User: What is the target?

Expert: It is a bacterial methylated-DNA--protein-cysteine methyltransferase, a DNA repair protein. The site is mostly helical surface near the N-terminus, plus some loop residues.

User: The binder is a nanobody, and both chains are numbered sequentially, without an antibody numbering scheme.

The target sequence: MNSDWLAICATVEAIPRGRVASYGQVAELAGLPGRARLVGRVLSHLPPGSEVPWQRVVNARGEISLPDDAGARQRRLLEREGVSFSASGKIDMRRFGVLA

The starting nanobody: QVQLVESGGGLVQAGGSLRLSCTASGRTDGILIMAWFRQAPGKEREFLATVVWSSGNTYYMDSVKGRFTISRDKGKNTVYLQMDSLKPEDTAVYYCTAEVSWVDFKEYWGQGTQVTVSS

Expert: All structures and binding outcomes here are computed predictions, not measurements. Each trial is compared with the parent, the best design so far.

User: Take glutamine in place of Leu32, a CDR1 residue resting against the target's Leu29. Where does that stand relative to the parent?

Expert: Behind it in predicted binding, so Leu32 stays. No reliable pose emerges, but a polar amide is probably a poor partner for leucine.

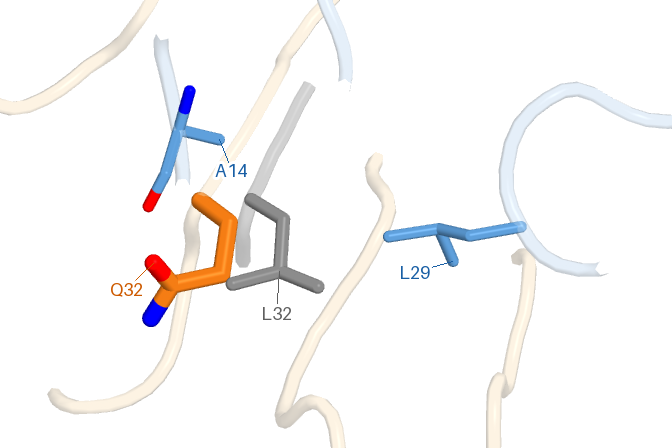
Glutamine in place of Leu32 near target Ala14 and Leu29, with the old side chain gray, the new one orange and target residues blue. In every panel, a dashed line is a polar contact in that particular model; the text counts only contacts that most of the models share.

User: In CDR3, Phe105 touches the target's Gln25, Glu28 and Leu29. How would you classify threonine in its place?

Expert: As strongly affinity-enhancing in the prediction, and this becomes the parent. Thr105 keeps Glu28 and Leu29 but leaves Gln25, while the binder's Trp102 gains target Ala14. The smaller side chain may let the loop settle more closely.

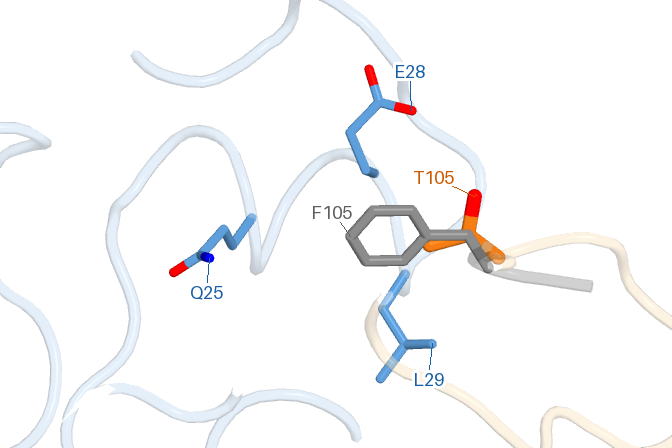
Threonine in place of Phe105, with target Gln25, Glu28 and Leu29.

User: Trp102 in CDR3 lies against the target's Thr11, Ala14, Ile15, Ala21, Gln25, Leu29 and Val98. How does glutamate in its place affect the bound state?

Expert: The modelled bound state is greatly destabilised, and Trp102 is kept. The variant has no dependable pose. Presumably a short, charged side chain cannot replace a broad ring in this largely nonpolar pocket.

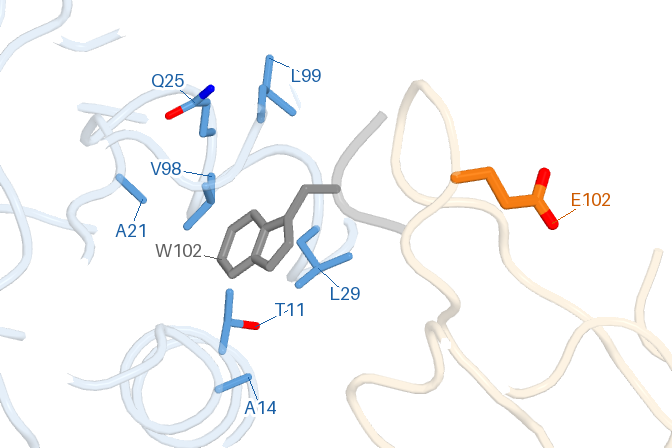
Glutamate in place of Trp102, laid onto the parent's pose, with target Thr11, Ala14, Ala21, Gln25, Leu29, Val98 and Leu99.

User: Is alanine in place of Val103, the CDR3 residue that meets the target's Leu99, an upgrade?

Expert: Yes, a large predicted upgrade, and it is carried forward. Ala103 only grazes Leu99, so the contacts do not explain the gain. Possibly valine's branching close to the backbone constrains the loop.

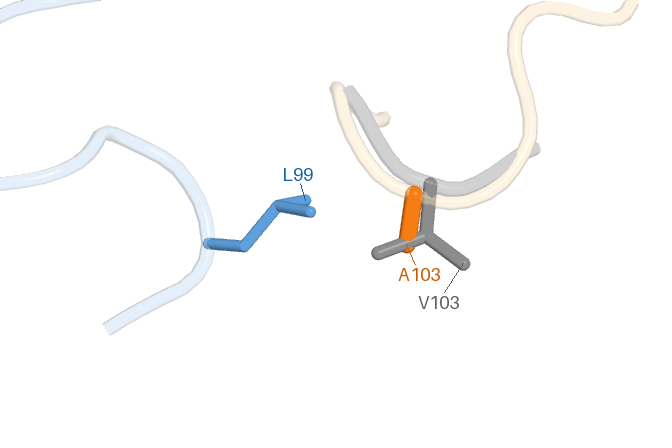
Alanine in place of Val103, beside target Leu99.

User: The binder's Glu99, in CDR3, leans on the target's Leu29. Where does phenylalanine in its place rank?

Expert: About level with the parent in predicted binding, so it is not adopted. The ring also rests on Leu29, suggesting that extra hydrophobic bulk adds little here.

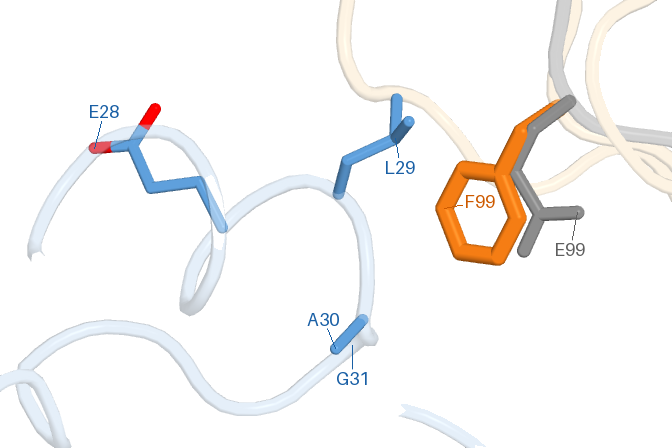
Phenylalanine in place of Glu99, with target Glu28, Leu29, Ala30 and Gly31.

User: And how would you classify lysine in place of that Glu99, against target Leu29?

Expert: As affinity-enhancing, by prediction, and it joins the parent. Lys99 keeps the packing and adds a hydrogen bond to the backbone of Leu29. Its amine can donate to a carbonyl, which neither glutamate nor phenylalanine can, and that likely accounts for the gain.

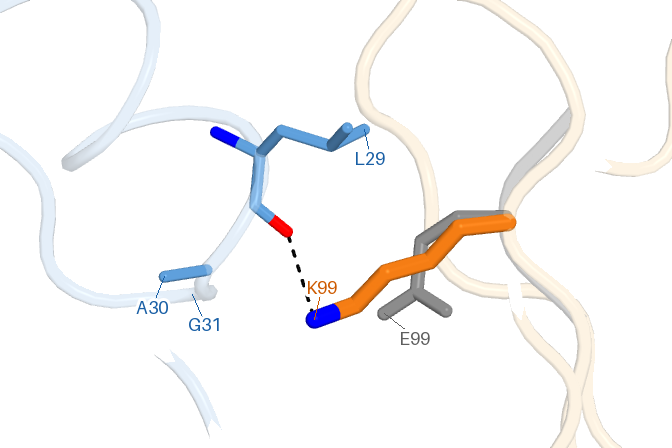
Lysine in place of Glu99, with target Leu29, Ala30 and Gly31.

User: What does leucine in place of Ala103, which just brushes target Leu99, do to the bound state?

Expert: The computed bound state is essentially unaltered, and Ala103 stays. Leucine restores packing on Leu99 without benefit. Since this larger residue matches alanine, valine's drawback is probably shape rather than size.

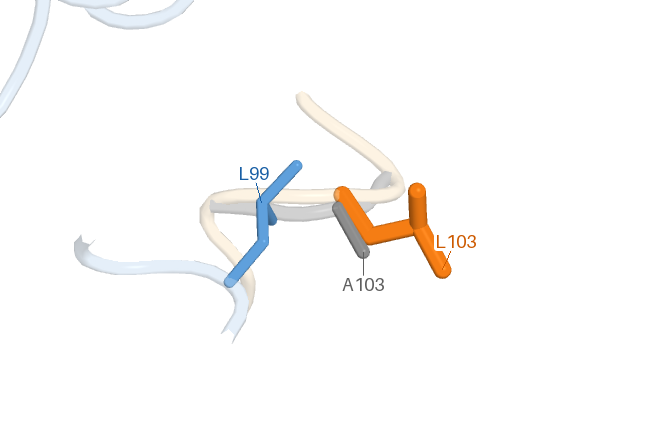
Leucine in place of Ala103, beside target Leu99.

User: Is valine in place of Trp102, which sits among the target's Thr11, Ala14, Ile15, Ala21, Gln25, Leu29 and Val98, an upgrade?

Expert: No, a large predicted downgrade, so the parent stands. Valine makes no lasting contact with the target. The binder's Thr105 also loses Glu28, though Leu32 picks up Ala14. Being nonpolar is apparently not enough: the pocket seems to need tryptophan's reach and breadth.

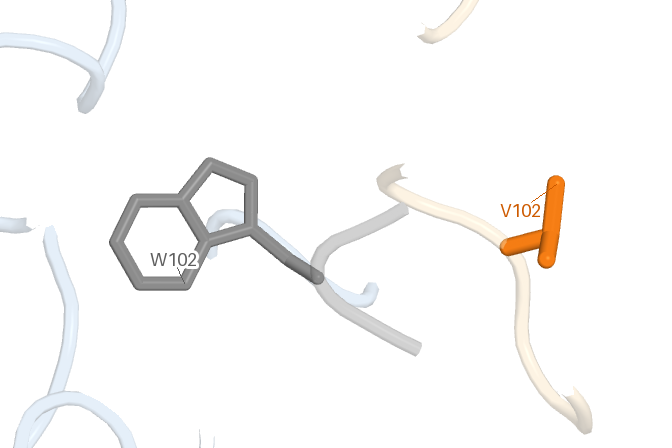
Valine in place of Trp102, with the parent laid onto the new pose and no target residue near enough to draw.

User: Where does tyrosine in place of Leu32, which contacts target Leu29, stand against the parent?

Expert: Behind it in predicted binding, and it is dropped. Tyr32 lies on Ala14 instead of Leu29. The binder's Ile33 and Trp102 both lose Thr11, and Lys99 loses its packing on Leu29. The bulky ring probably displaces its neighbours.

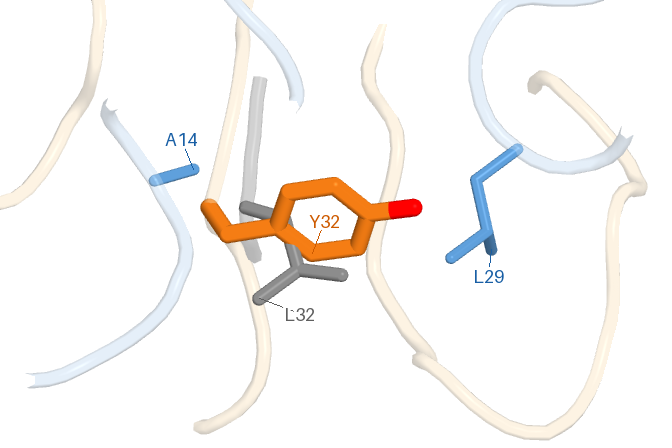
Tyrosine in place of Leu32, with target Ala14 and Leu29.

User: How would you classify isoleucine in place of Leu32, at that same Leu29 contact?

Expert: As neutral for predicted affinity, so leucine remains. Ile32 holds on to Leu29, although Trp102 loses target Ala14. An aliphatic side chain of the same size seems to do the same job.

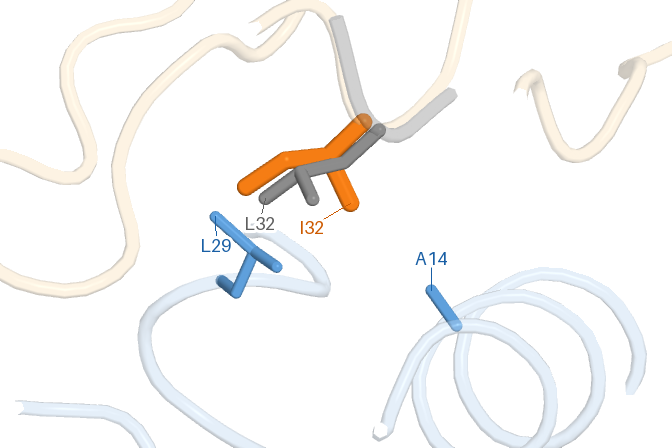
Isoleucine in place of Leu32, with target Ala14 and Leu29.

User: Ile33 in CDR1 covers the target's Ala10, Thr11 and Ala14. How does serine in its place affect the bound state?

Expert: The modelled bound state is about as stable, and the parent is unchanged. Ser33 has no consistent target contact, while Trp102 gains target Val26. That may compensate, or isoleucine's packing may simply contribute little.

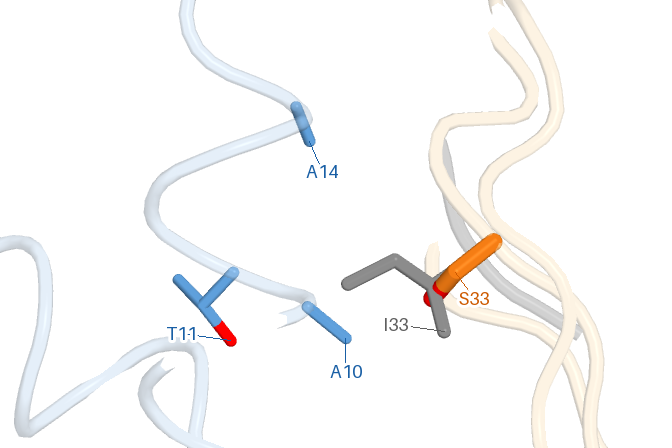
Serine in place of Ile33, with target Ala10, Thr11 and Ala14.

User: Asn57 in CDR2 touches and hydrogen-bonds to the target's Glu13. Is phenylalanine in its place an upgrade?

Expert: No, more of a predicted sidegrade, and Asn57 is retained. The hydrogen bonds to Glu13 from this position and from the binder's Ser55 both disappear. However, the ring lies against Glu13 and Glu51, and the binder's Tyr59 adds packing on Glu13. The new packing plausibly offsets the lost bonds.

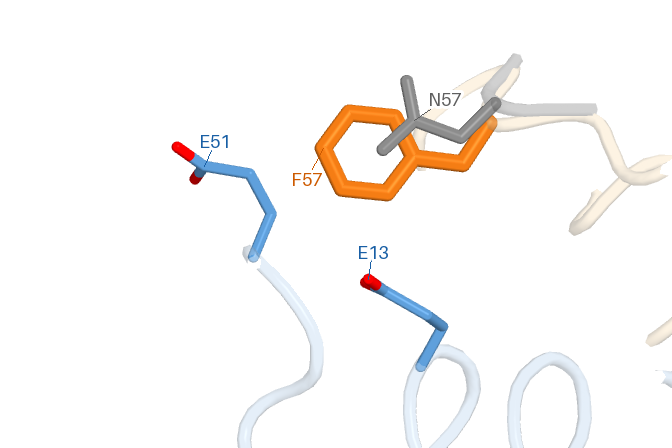
Phenylalanine in place of Asn57, with target Glu13 and Glu51.

User: Where does serine in place of Leu32, the neighbour of target Leu29, rank?

Expert: Behind the parent in predicted binding, so it is set aside. Ser32 only skims Ala14 and Leu29. Trp102 trades Ala14 for Val26, and Lys99 gains a hydrogen bond to the backbone of target Ala30. These shifts apparently cannot make up for the missing leucine.

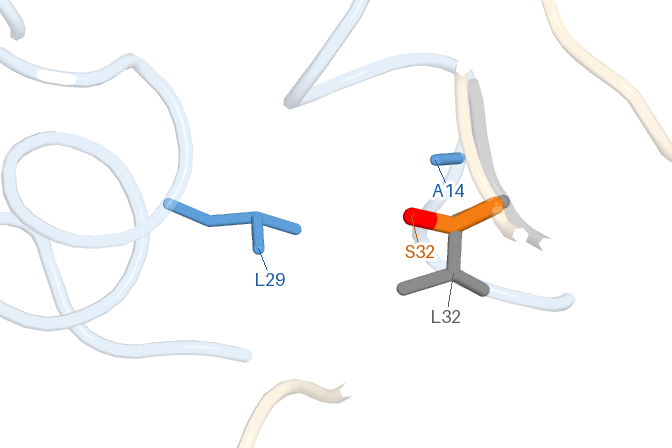
Serine in place of Leu32, with target Ala14 and Leu29.

User: How would you classify histidine in place of Asn57, which bonds to and packs against target Glu13?

Expert: As neutral in the prediction, so asparagine stays. His57 preserves both interactions, probably because its ring can donate a hydrogen bond much as the amide does.

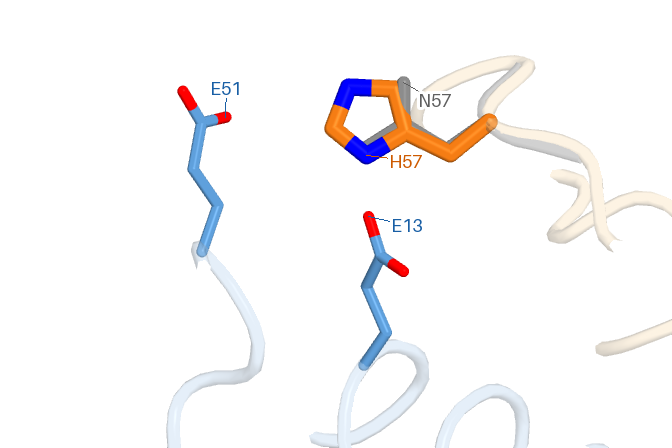
Histidine in place of Asn57, with target Glu13 and Glu51.

User: What does alanine in place of Leu32, against target Leu29, do to the bound state?

Expert: The computed bound state is destabilised, and Leu32 is kept. Like serine, alanine hardly reaches Ala14 or Leu29, and again Lys99 bonds to the Ala30 backbone while Trp102 gains Val26. Alanine is nonpolar, so lost reach is the likely problem for both small residues.

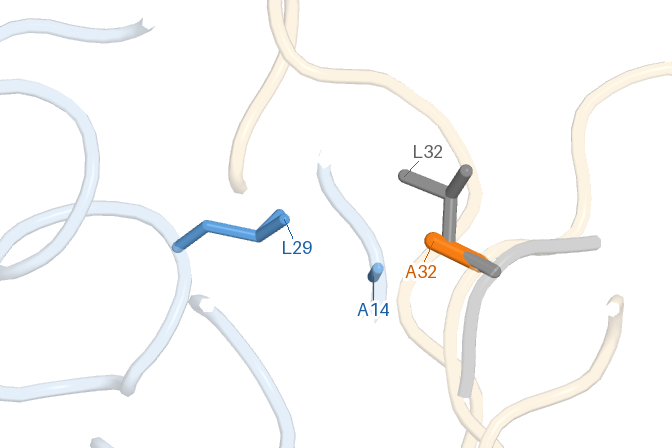
Alanine in place of Leu32, with target Ala14 and Leu29.

User: Val52 in CDR2 sits on the target's Ala10, Glu13 and Ala14. Is glutamate in its place an upgrade?

Expert: No, a large predicted downgrade, and Val52 remains. No trustworthy pose is found. The substitution would probably bury a negative charge against the alanines, right beside the like charge of Glu13.

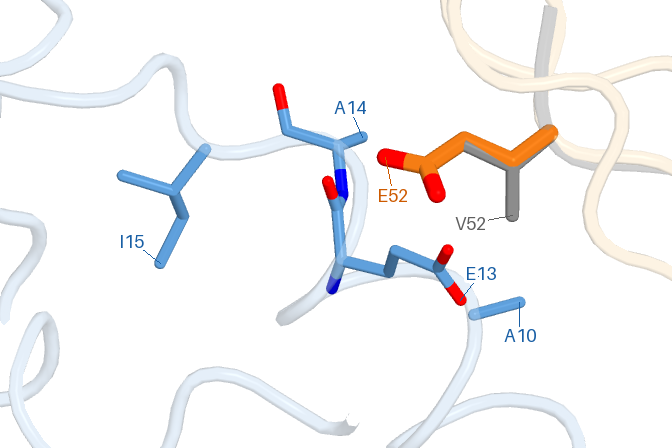
Glutamate in place of Val52, laid onto the parent's pose, with target Ala10, Glu13, Ala14 and Ile15.

User: Which design is best overall?

Expert: The one with threonine in place of Phe105, alanine in place of Val103 and lysine in place of Glu99, all in CDR3. Its predicted binding is far better than the starting design's, and its interface is modelled with confidence.

Its sequence: QVQLVESGGGLVQAGGSLRLSCTASGRTDGILIMAWFRQAPGKEREFLATVVWSSGNTYYMDSVKGRFTISRDKGKNTVYLQMDSLKPEDTAVYYCTAKVSWADTKEYWGQGTQVTVSS

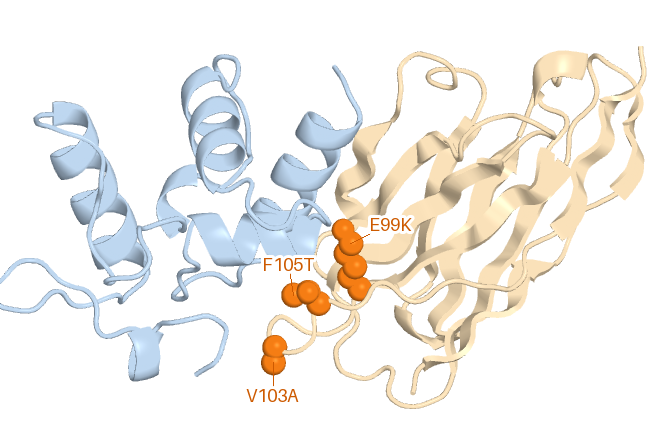
The final complex, with the target pale blue, the binder pale orange and the side chains that differ from the start as orange spheres.

User: What does this target want from a binder?

Expert: The predictions favor a large aromatic anchor, Trp102, in the pocket lined by target residues including Ile15, Ala21, Leu29 and Val98. Around target Leu29, they favor leucine or isoleucine at binder position 32, a long hydrogen-bond donor such as lysine at 99, and compact threonine over phenylalanine at 105. At 103, alanine or leucine is preferred to valine.

On the target's first helix, they favor keeping nonpolar Val52 against Ala10 and Ala14. The binder's Ser55, Asn57 and Tyr59 hydrogen-bond to Glu13, though position 57 also accepts histidine or phenylalanine, and position 33 tolerates serine. Framework residues Phe47 and Met61 meet the target's N-terminal end, but their importance is untested, as is that of Tyr59.

The predictions argue most strongly against glutamate at 52 or 102 and against shrinking Trp102. They also disfavor small, polar or bulky aromatic side chains at 32.